Side-chain changes in a minibinder against the Spo0A C-terminal domain

The target is a clostridial protein containing the C-terminal domain of sporulation initiation factor Spo0A: MLSTNTIINEKEEKGKYLFPADQSVKNTEMHTDQLERTVIRFIQKLGIRPNLIGYHLLIKAILMAIKSPNLLKSLTKELYPKIAKDYGKNVKAVERNMRKAIESAYEYDPQRIQSVFYYKVDKPYISEVLSMAVESIRYEL

The starting design is a minibinder of 63 residues: PLSSEEIKTLRDMVDYLFDALPADDPDAAFIIAALDTPDEEFSEETRDRLRRLYIAARARANQ

Predicted complex (target, then binder):
């Protein structure tokens, strides 16, 4: 049971010894599972409930936007069509479900959203949620 | 800058159009983008287009 392969914690990365090994390991990347968990934590921080279809659509949207930030330049021409195709839905349904999920969270406990969007007096737009998520998660790494 | 009443009227039009237009309508993407448009970003061109679409949609509903 040794799996002493944890012995050096990525000896191949220490082959890049000209760079600090610990920083090199931490700079490599977030694995898909870690990224998804971070996105889920952000969505849950807003109080968005997992029983809503928009919860899952927002997570998908954030994951896609982290990999391809250009998708946020036009939600209707770039992001929504791709999600709609993946889920067998139309763009109206994608947008409505995302918007309703944010509205529901804001109505139930606006303070959770306000802890992130402290300067707003109303619920945030979908674009604001997506942009804040990408910004926050990228800087966490 | 738009007054509060002008903003309310434009948003009522957007909400109506979102419900009225089918998903494959060529204007659906424009309406969806308007749902995410901050109040101060409703250009005159956008307002004119919303009004034209709204009038047309109301005319169809009255037939």
């Amino acid at each position: 049971m040794l799996s002493t392969n944890t012995i050096i914690n990525e000896k191949e990365e220490k082959g890049k010894y000209l760079f600090p090994a610990d920083q090199s390991v931490k700079n490599t990347e977030m694995h898909t599972d870690q990224l998804e968990r971070t996105v889920i934590r952000f969505i849950q921080k807003l109080g968005i409930r997992p029983n809503l279809i928009g919860y899952h659509l927002l997570i998908k949207a954030i994951l896609m936007a982290i990999k391809s930030p250009n998708l946020l330049k036009s939600l209707t021409k770039e992001l929504y069509p791709k999600i709609a195709k993946d889920y067998g839905k139309n763009v109206k349904a994608v947008e409505r479900n995302m918007r309703k999920a944010i509205e529901s969270a804001y109505e139930y406990d606006p303070q959770r959203i306000q802890s992130v969007f402290y300067y707003k007096v109303d619920k945030p737009y979908i674009s604001e949620v997506l942009s804040m998520a990408v910004e926050s998660i990228r800087y966490e790494l | 800058p738009l007054s509060s009443e002008e903003i309310k009227t434009l948003r009522d039009m957007v909400d109506y159009l979102f419900d009225a237009l089918p998903a494959d309508d060529p204007d659906a993407a424009f309406i969806i983008a308007a749902l995410d448009t901050p109040d101060e970003e409703f250009s005159e061109e956008t307002r004119d287009r919303l009004r034209r679409l709204y009038i047309a949609a109301r005319a169809r509903a009255n037939q």

The site on the target comprises the helical residues L75, T76, Y80, V91, K92, E95, R96, R99, I126 and S127, along with N90 and Y125 in loops. All structures here are computed models, and the binding outcomes are predictions drawn from them rather than measurements.

In the binder's first helix, R11 hydrogen-bonds to target Y125, D19 forms a salt bridge with target R96, and F18 lies against target K92 and R96. Binder F18 and L21 make backbone hydrogen bonds to target K92, while A23 rests on target N90 and K92. In the second helix, I32 sits among target T76, Y80, V91, K92 and E95, and D36 hydrogen-bonds to target I126 and S127. Each variant is made from, and compared with, the baseline, meaning the best design so far.

1. Changing L to Q at position 21 is expected to hurt. The leucine, in the loop after the binder's first helix, bonds to target K92 through its backbone. Glutamine could offer the same bond, yet the variant cannot be placed reliably on the target. One possibility is that leucine's particular nonpolar shape helps hold the loop in position.

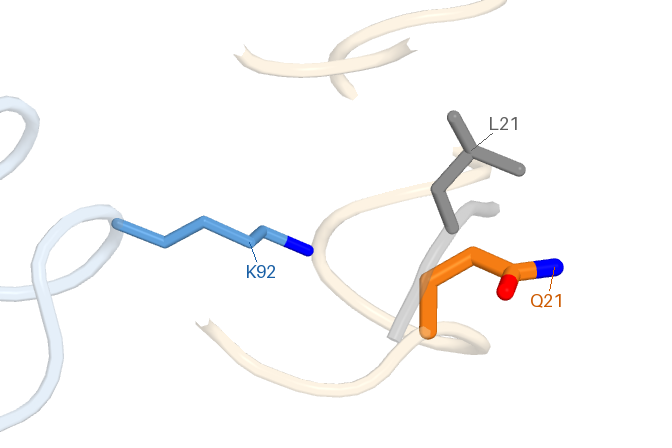
L to Q at position 21, overlaid on the baseline's placement near target K92, with the old side chain gray, the new one orange and the target blue. The close-ups each come from a single predicted structure, whose polar contacts are dashed; the text goes by what most predictions agree on, which may be fewer bonds.

2. With R to M at position 11, predicted affinity falls. The arginine reaches from the first helix to hydrogen-bond with target Y125, whereas the methionine variant has no dependable binding arrangement. Methionine cannot reproduce that bond, but without new contacts to examine, the cause of the decline remains open.

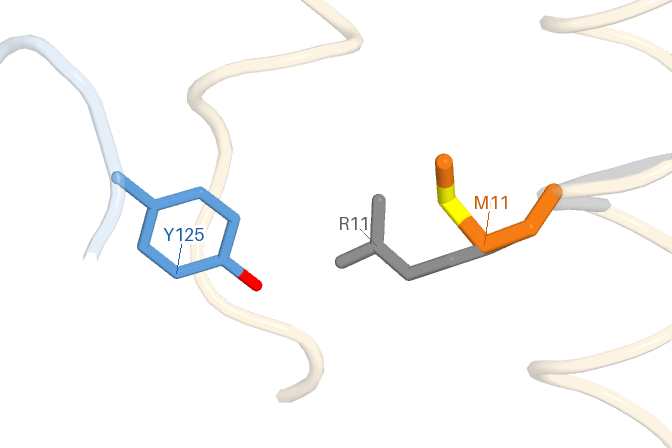
R to M at position 11, superimposed on the baseline's placement beside target Y125.

3. The variant with D to N at position 36 is predicted to bind more weakly. Aspartate bonds to the backbone of target I126 and S127 and to the S127 side chain; with asparagine, the complex becomes uncertain. The residues are nearly the same size, which suggests that the charged carboxylate matters, as it is a strong acceptor for backbone NH and hydroxyl groups.

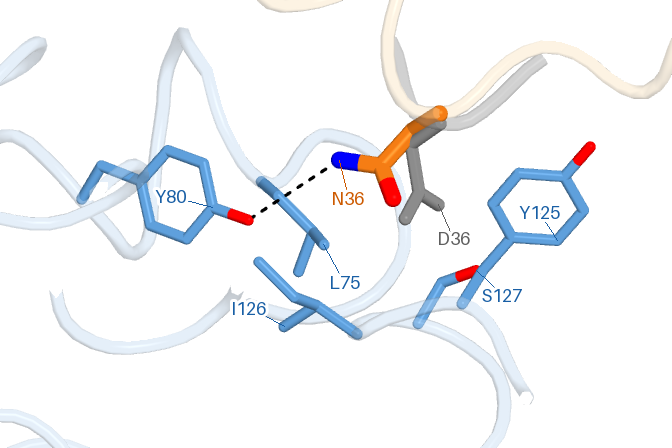
D to N at position 36, with target L75, Y80, Y125, I126 and S127.

4. Changing R to L at position 11 leaves predicted affinity about the same. The bond to target Y125 disappears, and leucine finds no lasting partner. The binder shifts, giving its D15 a salt bridge and a backbone hydrogen bond with target K92, but also bringing it near the like charge of target E95. These gains and losses may cancel, and the baseline keeps arginine.

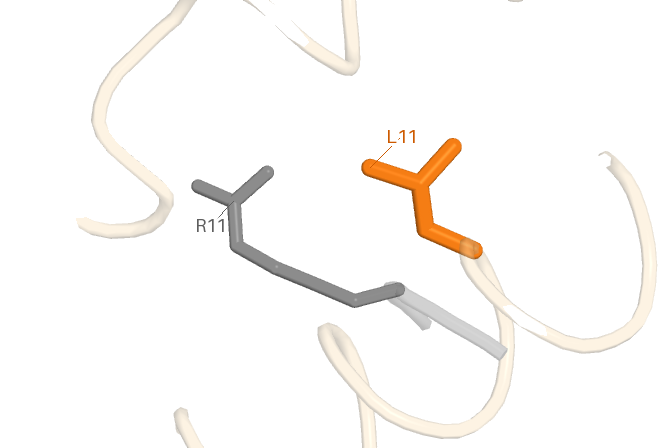
R to L at position 11, with the old binder overlaid on the new placement and no target residue near enough to draw.

5. L to P at position 35 gives a poorer predicted binder. Leucine only grazes target E95, R99 and Y125, yet the proline variant has no convincing fit to the target. Proline lacks the backbone NH that a helix uses for hydrogen bonding, so it probably distorts the second helix right beside binder D36.

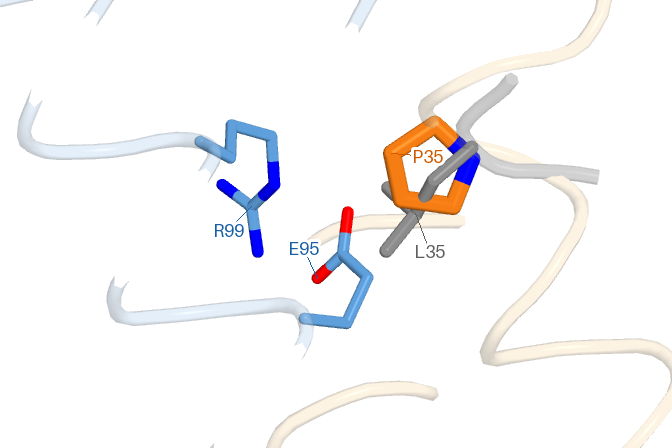
L to P at position 35, near target E95 and R99.

6. Predicted affinity drops with A to L at position 23. The loop alanine lies against target N90 and K92, and with leucine the model no longer settles on a clear complex. A space that suits a methyl group may be too shallow for a branched side chain. The starting design is still the baseline.

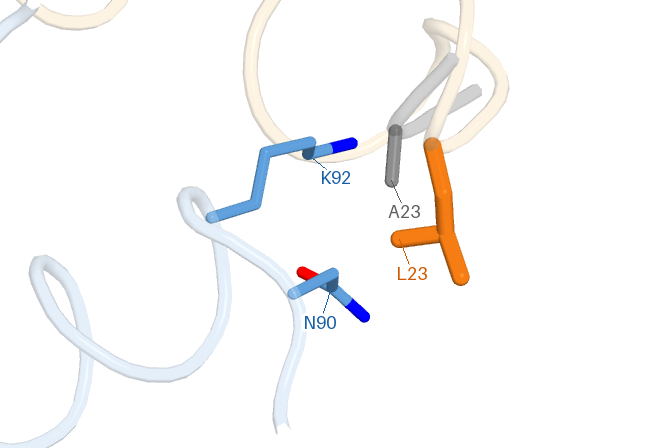
A to L at position 23, beside target N90 and K92.

7. The variant with A to L at position 29 is predicted to bind far more tightly. Alanine, in the second helix, scarcely reaches target T76, while leucine nestles against both T76 and V91 as the binder shifts. The threonine methyl group and the valine offer a nonpolar patch, and covering it plausibly accounts for the gain. L29 enters the baseline.

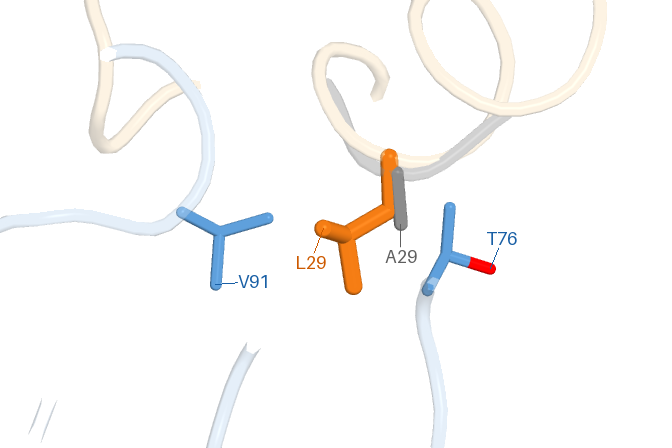
A to L at position 29, with target T76 and V91.

8. Changing D to P at position 39 is expected to help. Either residue just brushes target Y125 from the loop after the second helix, so the contacts do not explain the result. Proline restricts backbone motion and might steady this loop. P39 is carried forward alongside L29.

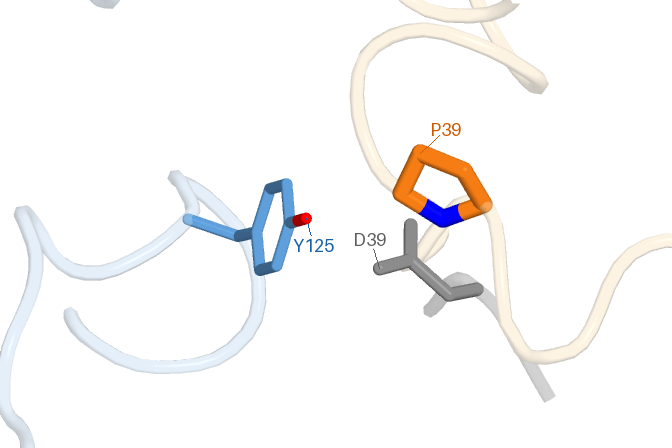
D to P at position 39, near target Y125.

9. R to I at position 11 makes little difference to predicted binding. In the current baseline, arginine has only a glancing contact with target D122, and isoleucine makes no consistent contact. There appears to be little to lose or gain in this exchange, and R11 stays.

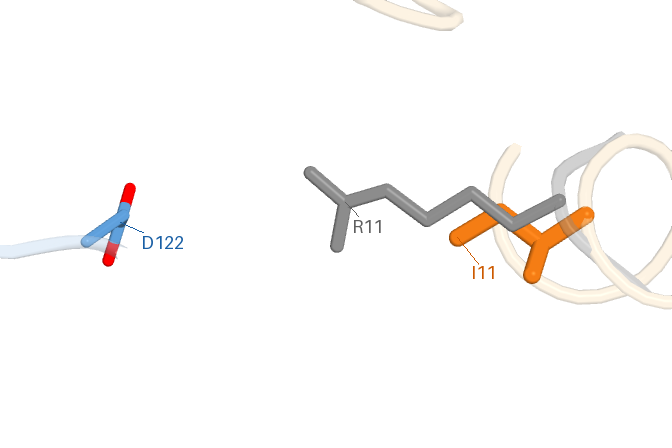
R to I at position 11, with target D122.

10. With D to E at position 36, predicted affinity falls sharply. Glutamate keeps a hydrogen bond to the backbone of target I126 and leans on that residue, but loses aspartate's bonds to target S127. It also comes close to the negative charge of target E95. The extra methylene seems to carry the carboxylate past its best position, so charge alone is not enough.

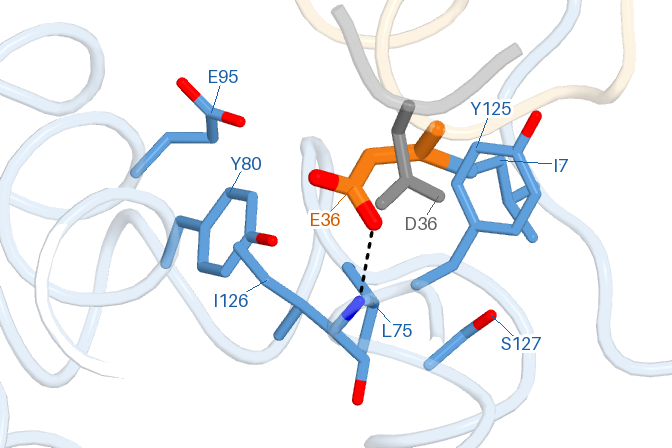
D to E at position 36, among target residues including Y80, E95, I126 and S127.

11. L to F at position 35 yields a much poorer predicted binder. Where leucine skims target E95, R99 and Y125, phenylalanine presses against E95 and R99. A rigid ring may crowd these charged side chains or screen them from water without offering a polar partner. Closer contact is not necessarily favorable contact.

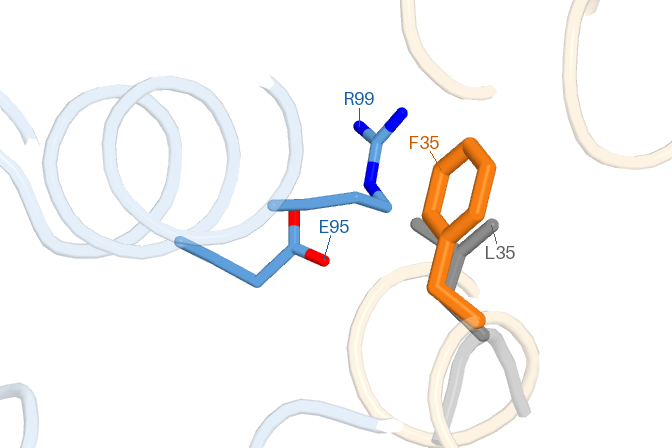
L to F at position 35, beside target E95 and R99.

12. Changing D to Y at position 36 is expected to hurt badly. Aspartate's hydrogen bonds to target I126 and S127 give way to a complex too uncertain to interpret. Tyrosine has a hydroxyl, but it is neutral and sits at the end of a large ring, making it an unlikely substitute for a compact carboxylate.

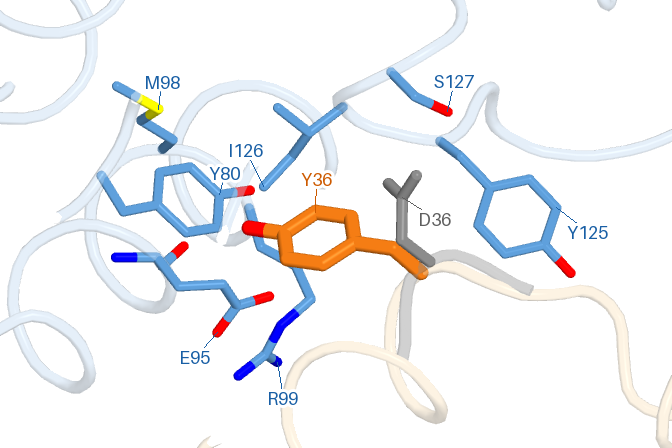
D to Y at position 36, overlaid on the baseline's placement, with target residues including E95, R99, I126 and S127.

13. Predicted affinity rises with A to M at position 28. Alanine in this second-helix position has no persistent contact, whereas methionine lies against target K92, which binder I32 now stops touching. Lysine has a long hydrocarbon stem beneath its charge, and flexible methionine is probably well suited to covering it. M28 joins L29 and P39 in the baseline.

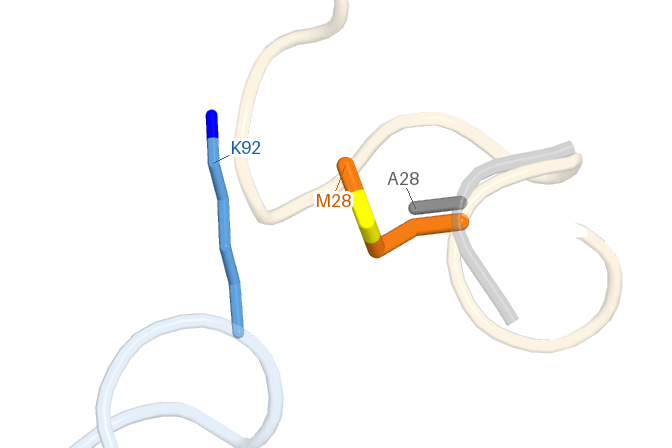
A to M at position 28, with target K92.

14. The variant with P to V at position 39 is predicted to bind about as well as the baseline. Proline's faint contact with target Y125 is lost, and valine adds nothing steady. Proline's ring therefore seems dispensable, and its earlier advantage over aspartate may owe more to removing a charge. The baseline retains P39.

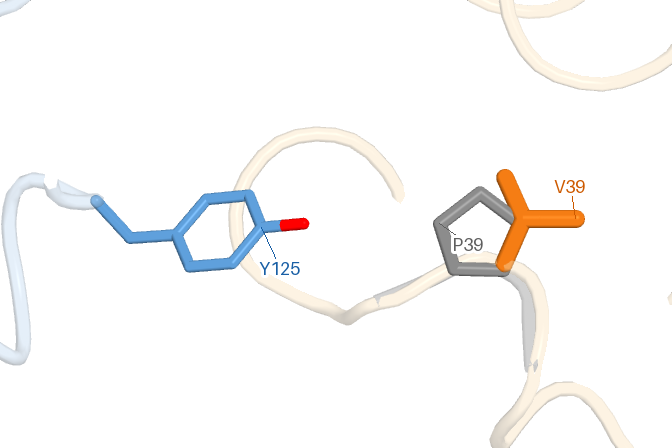
P to V at position 39, near target Y125.

15. With I to Y at position 32, the design is predicted to bind more weakly. Tyrosine keeps isoleucine's contacts with target T76, V91 and E95, loses Y80, and both touches K92 and bonds to its backbone. Elsewhere, binder L35 meets target R99, but binder A23 parts from target N90 and binder L29 from target V91. The larger ring appears to disturb the surrounding fit by more than its new bond repays.

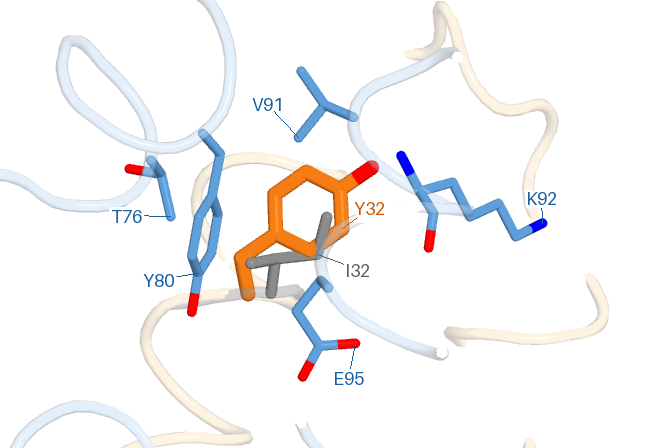
I to Y at position 32, among target T76, Y80, V91, K92 and E95.

16. D to F at position 36 makes a far poorer predicted binder. The phenylalanine side chain cannot replace aspartate's hydrogen bonds to target I126 and S127, and no trustworthy arrangement emerges. Together with the asparagine, glutamate and tyrosine variants, this points to a need for both short reach and negative charge.

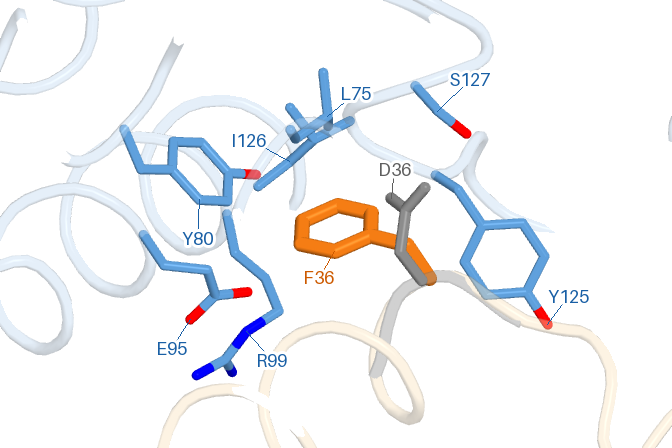
D to F at position 36, superimposed on the baseline's placement, with target residues including Y80, Y125, I126 and S127.

17. Changing L to F at position 21 lowers predicted affinity. The backbone bond to target K92 survives, and binder I32 regains contact with that lysine. Farther away, however, binder D36 gives up its hydrogen bonds to target I126 and S127, instead touching and bonding to target Y80. Extra bulk in the loop may alter how the second helix is seated, at the expense of those bonds.

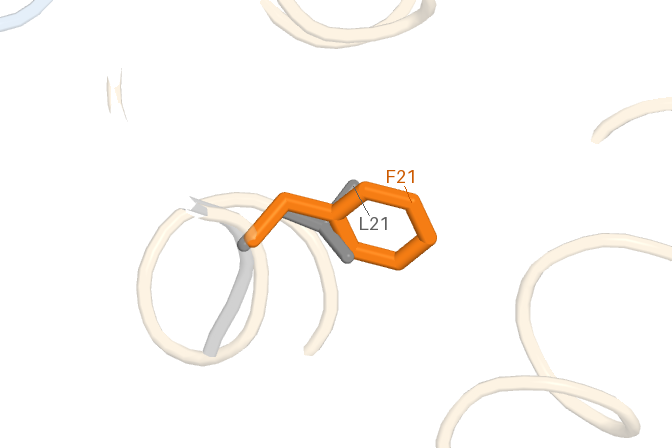
L to F at position 21, with no target residue close enough to be shown.

18. With I to D at position 32, predicted affinity falls steeply. Isoleucine's packing against target T76, Y80, V91 and E95 is gone, and the binder adopts a different placement. There the aspartate touches target I53, forms a salt bridge with K89 and hydrogen-bonds to N97. Burying a carboxylate on a largely nonpolar patch beside target E95 is probably too costly, and the new contacts do not appear to compensate.

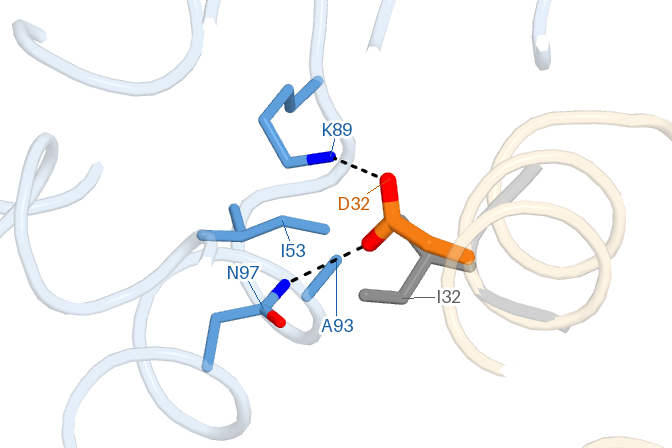
I to D at position 32, with the old binder overlaid on the new placement near target I53, K89, A93 and N97.

The best design overall combines A to M at position 28, A to L at position 29 and D to P at position 39. It is predicted to bind far more tightly than the start, and its interface is modeled with confidence.

Its sequence is: PLSSEEIKTLRDMVDYLFDALPADDPDMLFIIAALDTPPEEFSEETRDRLRRLYIAARARANQ

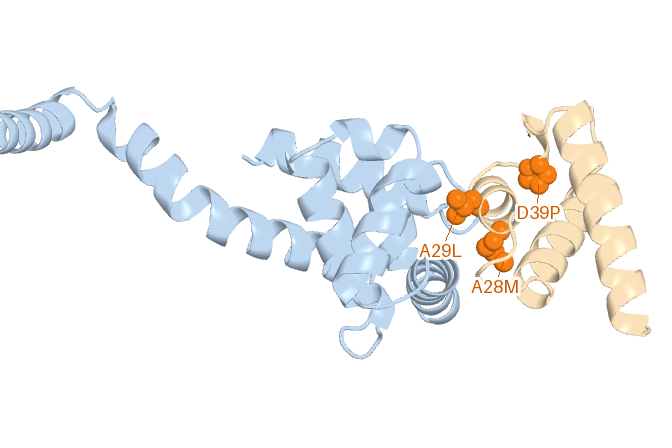
The whole final complex, with the target pale blue, the binder pale orange and the side chains that differ from the start as orange spheres.

For this target, the predictions favor a second helix that pairs nonpolar packing with a precisely placed charge. Binder L29 covers target T76 and V91, I32 fits among target T76, Y80, V91 and E95, and M28 lies against target K92. At position 36 they favor aspartate, bonded to target I126 and S127, over its neutral, longer or aromatic replacements.

Around that core, binder F18 and L21 hold target K92 through backbone bonds, with F18 also resting on target K92 and R96. The small A23 fits against target N90 and K92, and binder P38 meets target Y125. The edges allow more freedom: proline and valine fare similarly at position 39, and leucine or isoleucine can stand in for arginine at position 11, although methionine is expected to hurt.

The predictions argue against aspartate or tyrosine at binder position 32, proline or phenylalanine at 35, added bulk at 23, and glutamine or phenylalanine at 21. They favor enlarging small side chains that fall short of a nearby nonpolar surface, while preserving the packing and hydrogen bonds that already fit.